The target was a DUF4097 domain-containing protein from Anaerolineales.

Target sequence: MKTTQFIETADEQTRLDVLVEVGTVTIRPSTEKVITVDATYRHMDVWVERQGDTVVVRAEQEETFLQSLTRLFNNDHPKADITIHLPAHCGVHAKTVTGKLSIEGVQAPVTARVITGKLTLKEIEGPIYAKTITGKLSYTGELTEENHRFETVTGEIVLTLPQTTNARLAAQTATGSLSCRLPLTDLQEERHFVGGKLQGALGNGAGRIKAKISTGSLVIRPLATKQKEPGALKGELEPA

Starting minibinder: MTRAERFDLMEEAVREFSEENGDNPGVMAEFARLAMPILDERDEYDEERFWNGRYFDDDDDDDYRRRRR

A model of the two together, with the target as the first chain:
């Protein structure tokens, strides 16, 4: 495993574009005005380059390793583990082919894709377009009153949202289930023998959440706020 | 074969391959590289629609709706 660090300047217009073929990408906010890329890898070509306003991060399998597959030990596969710190205002476009992608604390638009593996998003203060082909897609935190799209071909989408969330929800699955454990108004639900649609408003409905699944499930659940304070007011409203 | 059908076919092939080979990330990455041009084309198409505010309230048969005039 080789370890390398890259540092690029970041200004108000800087964006991040990441592609990692195999491995893990972790993207987190920083108060410094730079993009820092820490990479640990084997059998991969890893490079970082500024292209105008975009800092491009790539980790791609070495061609010479691909040509030597007949001599592989099963446990010596290509891999890159990449941690990126950037100013929270930087827009992010990130993709992994196989592995995990985690993005936390970005206050700008996020486009995130995982072909096979896990996609985890937390505390994004901007519009989100997230997709997996096979694997789990999770979001935890507040959602802005902007447009958000979560999509998987096969897998589970889990949205863990505070009860104060404001969005019109439109969700569908061709095969599988849709579950929303937050209060919905204007509820419209279609259930077919294999799939369904679920529509309604969370809170005042000001934002938009679209979820699309071919095979699998959607679960929307409350973010735990630990509101275990006394229910005395509720008890007084329900006199025996 | 329509553009949307081609996209769906490639995504389904990735799904089927991943169920068989998901324990080997190097093999999965090799397969996905072969599918990448079609997947990237779909991603660019869908992203343009999303960021231009083209998501829709009614339904999301977007692949077939784009074929209509």
């Amino acid at each position: 495993m080789k370890t390398t660090q890259f540092i690029e300047t970041a200004d108000e217009q800087t964006r991040l574009d990441v592609l990692v073929e195999v491995g893990t990408v972790t993207i987190r906010p920083s108060t410094e005005k730079v993009i820092t890329v820490d990479a640990t890898y084997r059998h991969m070509d890893v490079w970082v380059e500024r292209q105008g306003d975009t800092v491009v991060v790539r980790a791609e399998q070495e061609e010479t390793f691909l040509q030597s597959l007949t001599r592989l030990f099963n446990n010596d596969h290509p891999k890159a583990d990449i941690t990126i710190h950037l100013p929270a205002h930087c827009g992010v476009h990130a993709k992994t082919v196989t592995g995990k992608l985690s993005i936390e604390g970005v206050q700008a638009p996020v486009t995130a894709r995982v072909i096979t593996g896990k996609l985890t998003l937390k505390e994004i203060e901007g519009p989100i377009y997230a997709k997996t082909i096979t694997g789990k897609l999770s979001y935890t935190g507040e959602l802005t009153e902007e447009n958000h799209r979560f999509e998987t071909v096969t897998g589970e989408i889990v949205l863990t949202l505070p009860q104060t969330t404001n969005a019109r929800l439109a969700a569908q699955t061709a095969t599988g289930s849709l579950s929303c454990r937050l209060p919905l108004t204007d509820l419209q639900e279609e259930r077919h023998f294999v799939g369904g649609k679920l529509q309604g408003a969370l809170g005042n409905g000001a934002g938009r959440i679209k979820a699309k699944i071919s095979t699998g499930s959607l679960v929307i659940r409350p973010l735990a706020t630990k509101q275990k304070e006394p229910g005395a007011l509720k008890g007084e409203l329900e006199p025996a | 074969m329509t553009r949307a059908e081609r996209f769906d076919l490639m995504e389904e092939a990735v799904r089927e391959f991943s169920e068989e080979n998901g324990d080997n990330p190097g093999v999965m990455a090799e397969f996905a590289r072969l599918a990448m041009p079609i997947l990237d084309e779909r991603d660019e198409y869908d992203e343009e629609r999303f960021w231009n505010g083209r998501y829709f309230d009614d339904d999301d048969d977007d692949d077939y709706r784009r074929r209509r005039r």

All structures and binding effects were computed rather than measured, and may be mistaken.

## Variant 1

S18A, E30G and F56E together increased predicted affinity, and the variant became the incumbent. In helix 1, Ala18 gave up serine's hydrogen bond to target Thr134. In helix 2, Gly30 lost glutamate's contact with target Leu66, while loop residue Glu56 lay at the edge of target Arg208. These mostly diminished contacts did not explain the gain.

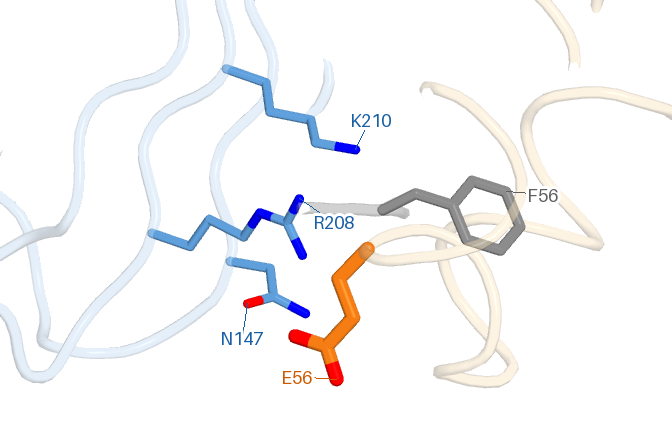
F56E is shown with target Asn147, Arg208 and Lys210, with the old side chain gray, the new one orange and target residues blue. Here and below, any dashes link polar atoms that lie close in one sampled model; the text counts only contacts that most of the models share.

## Variant 2

F7W was predicted to be beneficial and was carried forward. Neither aromatic side chain made steady contact with the target from this helix 1 position, so the effect was presumably indirect. Elsewhere, binder Asp43 switched a salt bridge from target Lys95 to Lys131.

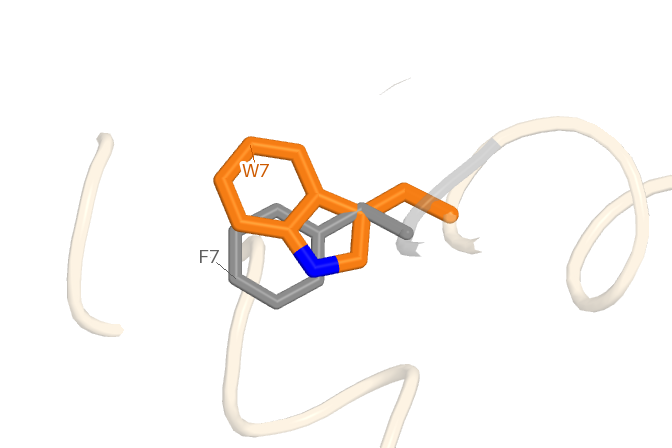
F7W is shown with no target residue near enough to draw.

## Variant 3

L34Y, M36I and D62Y were predicted to be neutral as a set, and the incumbent stayed. In helix 2, Met36 had rested against target Lys95, whereas the branched Ile36 met hydrophobic Leu19 and Val97. Binder positions 34 and 62 remained out of contact. The binder shifted, and losses such as its Val14 contact with target Ile133 may have offset the new packing.

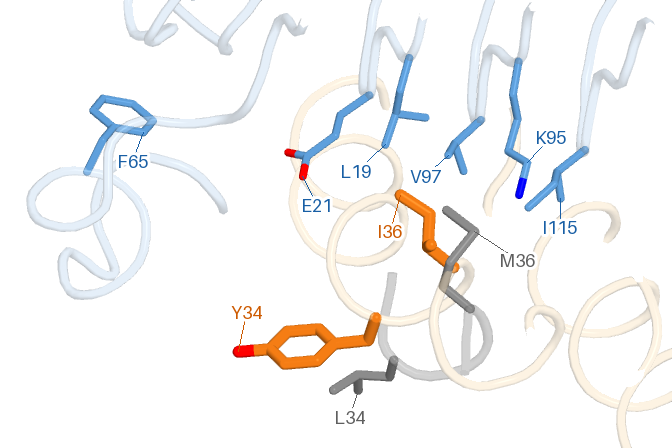
M36I and L34Y are shown with target Leu19, Phe65, Lys95 and Val97.

## Variant 4

With E11W, F17L and D59Y, predicted affinity decreased sharply, and the edits were dropped. Trp11 in helix 1 still lay against target Ile133 and Val153, but could not replace glutamate's salt bridge to Lys131, a plausible source of the penalty. Binder Leu17 also lost a faint contact with target Phe65, and Tyr59 only grazed the target.

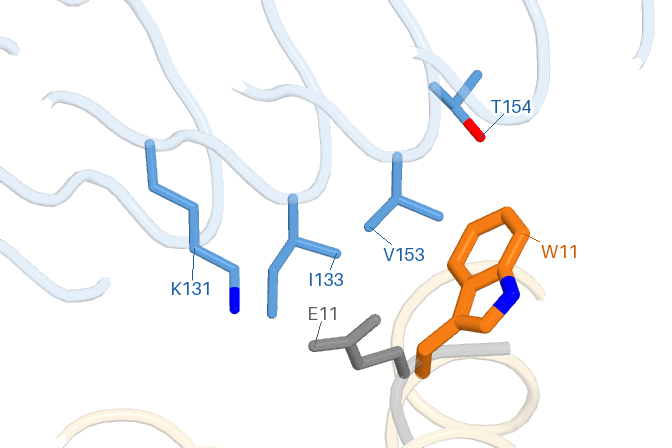
E11W is shown with target Lys131, Ile133, Val153 and Thr154.

## Variant 5

E19A was predicted to be tolerated, with no clear gain, and was not retained. This helix 1 position had no steady target contact as either glutamate or alanine, consistent with its charge mattering little.

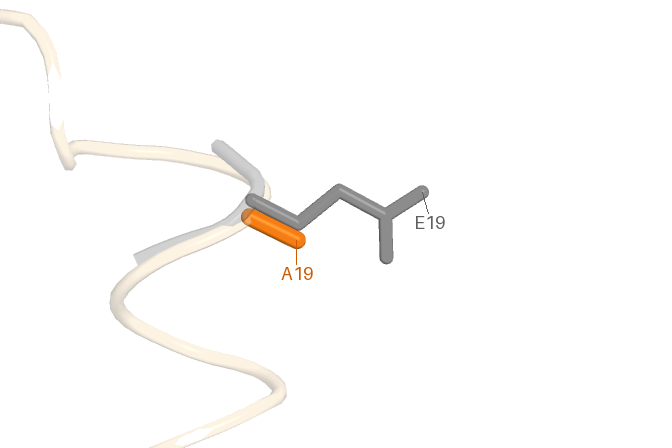
E19A is shown without target residues, none being close enough.

## Variant 6

The combination of A29S, G30V and R42W, all in helix 2, was computed to be strongly unfavorable and was discarded. Ala29 had sat loosely among target residues including Val22, Gln61 and Val97, whereas Ser29 hydrogen-bonded to Gln61. Val30 stayed peripheral, and Trp42 removed a positive charge near target Lys131. These seemingly helpful or minor changes left the loss unexplained.

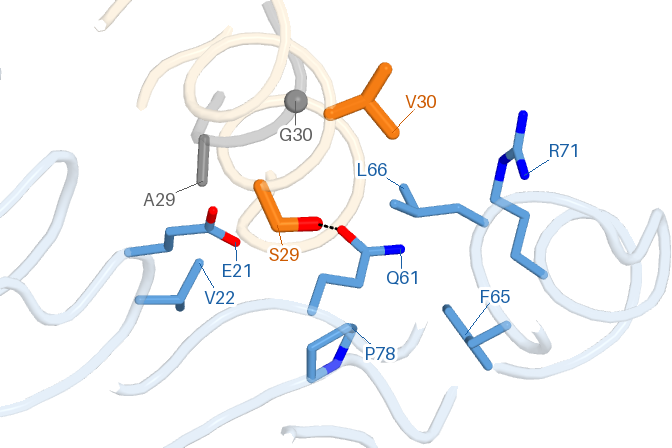
A29S and G30V are shown with target Glu21, Val22, Gln61 and Leu66.

## Variant 7

N24Q, R42N and D43S gave what was expected to be a much weaker binder, so the incumbent stood. Ser43 in helix 2 still touched target Arg113 but lacked aspartate's salt bridges to Arg113 and Lys131. Binder Gln24 and Asn42 made no steady contact. Removing an acid from this basic patch may have contributed, although the edit was not tested alone.

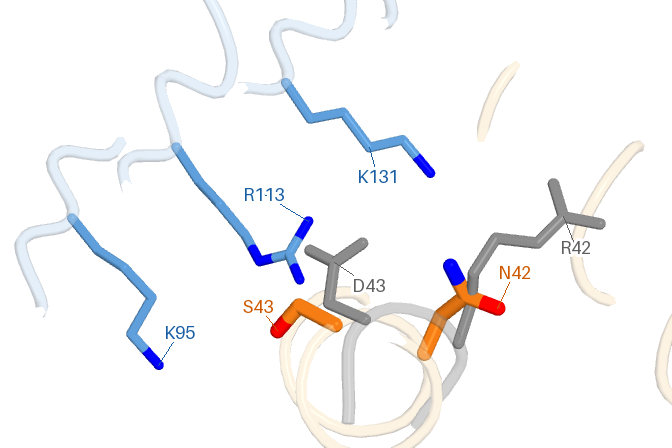
D43S and R42N are shown with target Lys95, Arg113 and Lys131.

## Variant 8

E11R, A29L and R42Y were predicted to be severely damaging and were not kept. Reversing the charge at binder position 11 removed the salt bridge to target Lys131 and the packing against Ile133 and Val153. The larger Leu29 reached target Val22, Gln61 and Pro78, Tyr42 was out of contact, and the binder moved. Charge repulsion at 11 and crowding at 29 were both possible causes.

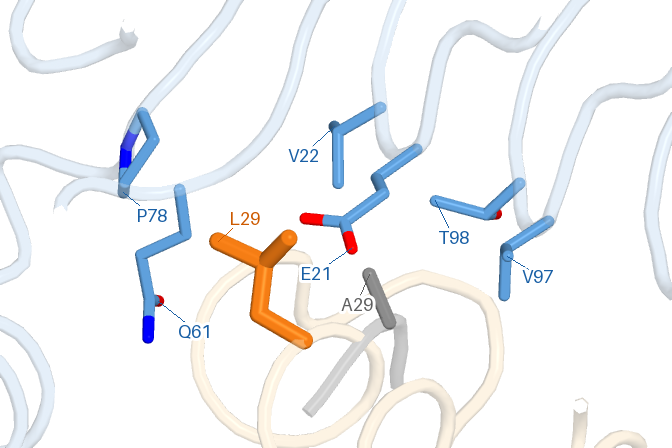
A29L is shown with target Val22, Gln61, Pro78 and Val97.

## Variant 9

R33H and D43Q left predicted affinity about the same, and the incumbent remained. In helix 2, His33 replaced arginine's salt bridge to target Glu21 with a hydrogen bond. Gln43 stayed against target Arg113 without the bridges to Arg113 and Lys131. Those bridges therefore appeared dispensable, at least when these polar replacements preserved contact.

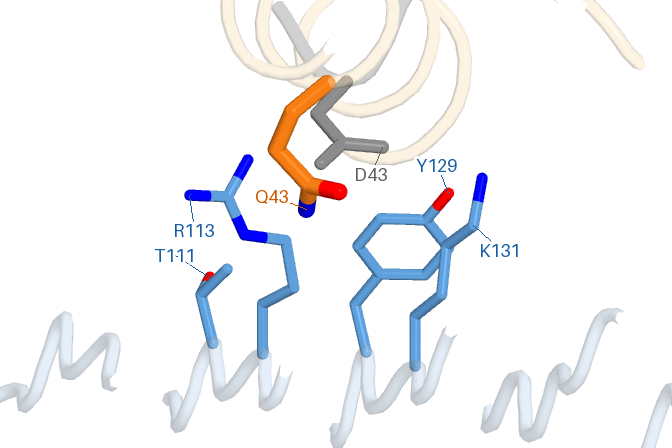
D43Q is shown with target Thr111, Arg113, Tyr129 and Lys131.

## Variant 10

D46E alone was predicted to be neutral and was set aside. The longer acid in helix 2 kept its contact with target Tyr129, adding a hydrogen bond to that residue and a salt bridge to Lys131. It remained close to the negative charge of target Glu151, which may have limited the benefit.

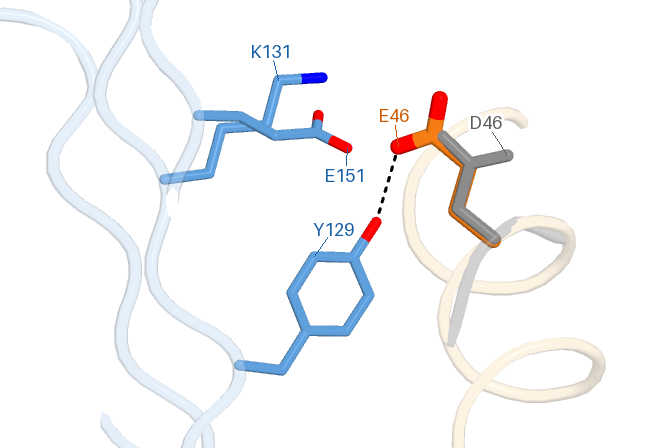
D46E is shown with target Tyr129, Lys131 and Glu151.

## Variant 11

Predicted affinity decreased with F17Y, A29P and L34Y, and the incumbent was unchanged. Neither tyrosine engaged the target steadily. Pro29 settled against target Val22, which alanine had only brushed, but proline lacks a backbone amide hydrogen and may have strained helix 2.

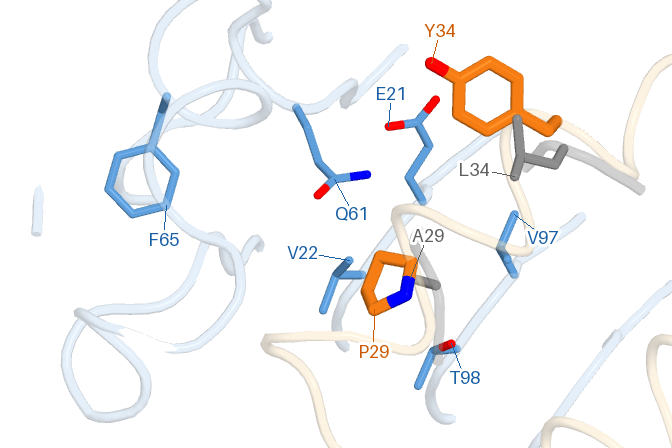
A29P and L34Y are shown with target Val22, Gln61 and Phe65.

## Variant 12

G26Q, F50E and D61W were predicted to be highly deleterious and were rejected. Phe50 in helix 2 had covered target Ile128, Tyr129, Asn147, His148 and Arg149. Glu50 formed a salt bridge to Arg149 and a backbone hydrogen bond to Asn147, but surrendered most of that surface, and the binder shifted. The lost aromatic packing probably outweighed new contacts from Gln26 to target Pro78 and from Trp61 around target Gln172.

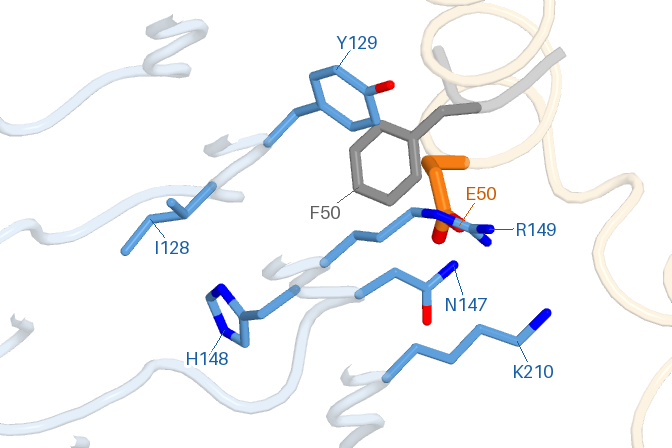
F50E is shown with target Ile128, Tyr129, Asn147, His148 and Arg149.

## Variant 13

A32V and D62E were predicted to be advantageous, giving a new incumbent. Ala32 in helix 2 had scarcely reached target Val97 and Ile115, whereas valine's extra methyl groups fitted against both. Position 62 in helix 3 had no steady contact before or after, so better hydrophobic filling was the likelier explanation, though the edits were not separated.

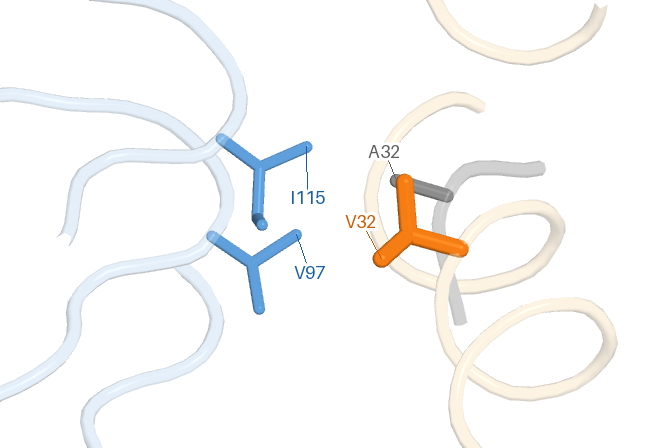
A32V is shown with target Val97 and Ile115.

## Variant 14

D43A, D46E and E56F were computed to be unfavorable together and were not adopted. Ala43 lost the salt bridges to target Arg113 and Lys131, although binder Glu46 took up both partners. Restoring Phe56 removed a backbone hydrogen bond to target Lys210. Contacts from binder Gly26, Val27 and Ala29 also disappeared, suggesting poorer seating of the start of helix 2.

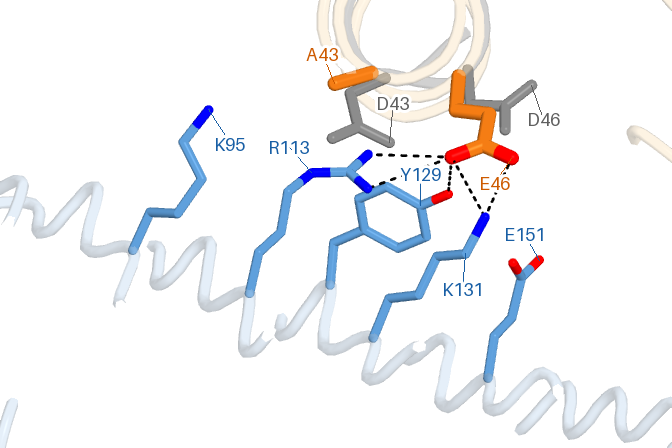
D46E and D43A are shown with target Arg113, Tyr129 and Lys131.

## Variant 15

The variant carrying V27Y, R33N and D58E was expected to be a far weaker binder and went no further. Val27 in helix 2 had nestled against target Ser68, Leu69 and Leu72, but the bulky tyrosine made no steady contact. Asn33 lost arginine's salt bridge to target Glu21 and its hydrogen bonds to the Gln61 and Glu63 backbone. Either loss could have mattered, while loop position 58 gave up only a marginal contact.

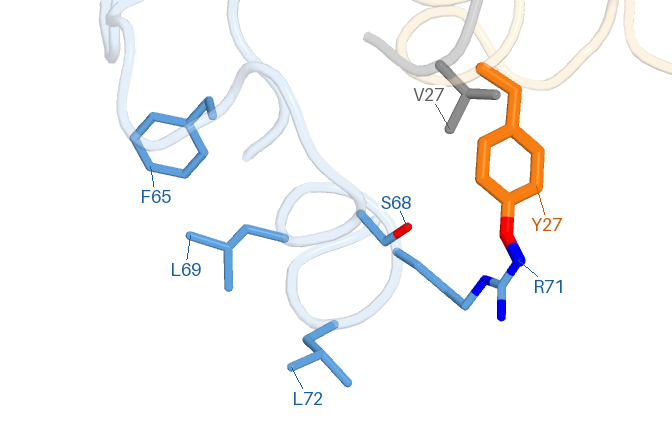
V27Y is shown with target Phe65, Ser68, Leu69 and Leu72.

## Variant 16

M28V, D46E and Y55D were computed to be favorable, and all entered the incumbent. In helix 2, Val28 met target Thr98 in place of methionine's partner Thr116, and Glu46 again bonded to target Tyr129 and Lys131. In the loop, Asp55 turned tyrosine's packing against target Arg149 into a salt bridge. Because D46E had been neutral in an earlier background, the gain plausibly involved the other edits or the combination.

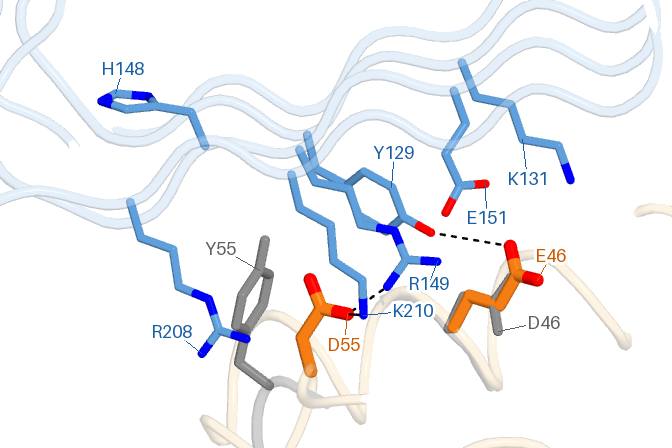
D46E and Y55D are shown with target Tyr129, Lys131, Arg149 and Glu151.

## Variant 17

A29S, G30V and E46D were predicted to be deleterious, leaving the incumbent in place. Ser29 traded packing against target Glu21 for a hydrogen bond to Gln61, and Val30 remained marginal. The shorter Asp46 lost its bonds to target Tyr129 and Lys131. Binder Phe17, Phe31 and Leu34 all disengaged from target Phe65. A29S and G30V had also appeared in variant 6, which cast suspicion on the pair without isolating either.

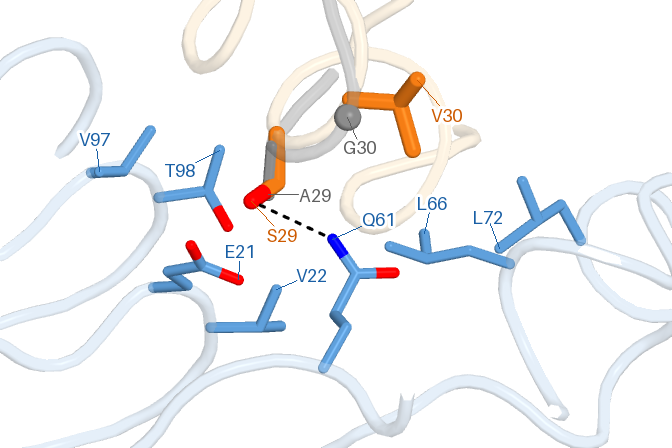
A29S and G30V are shown with target Glu21, Gln61, Leu66 and Val97.

## Final design and target preferences

Variant 16 was the best overall and was expected to be a much stronger binder than the start, with a confidently predicted interface. It carried F7W, S18A, M28V, E30G, A32V, D46E, Y55D, F56E and D62E.

Final sequence: MTRAERWDLMEEAVREFAEENGDNPGVVAGFVRLAMPILDERDEYEEERFWNGRDEDDDDDEDYRRRRR

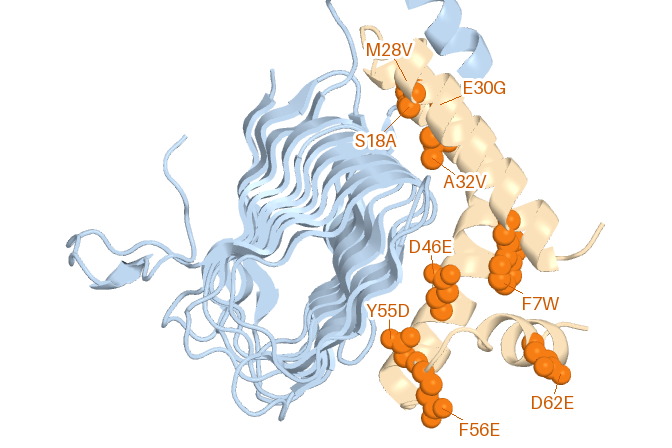
The final complex is shown with the target pale blue, the binder pale orange and side chains differing from the start as orange spheres.

The predictions favored an interface carried mainly by helix 2. Its early part suited compact hydrophobic side chains: Val27 against target Ser68 and Leu69, Val28 against Thr98, and Val32 against Val97 and Ile115. Binder Phe17, Phe31 and Leu34 gathered around target Phe65. At the far end, aromatic Phe50 covered the target surface around Tyr129 and Arg149, and Trp51, never edited, lay against target Pro109 and Pro127.

The favored designs also matched the target's basic residues with acids: binder Glu11 and Glu46 with Lys131, Asp40 with Lys95, Asp43 and Glu47 with Arg113, and Asp55 with Arg149. Binder Arg33 paired with target Glu21. Not every bridge was essential, since His33 with Gln43 was tolerated, and adding one did not guarantee a predicted gain.

The predictions disfavored variants that removed the acid at binder position 11 or the aromatic ring at 50, placed tyrosine at 27 with asparagine at 33, shortened 43 to serine or alanine, or replaced Ala29, Gly30 or Arg42. Each of these cautions came from combined edits, so the contribution of any single position remained uncertain.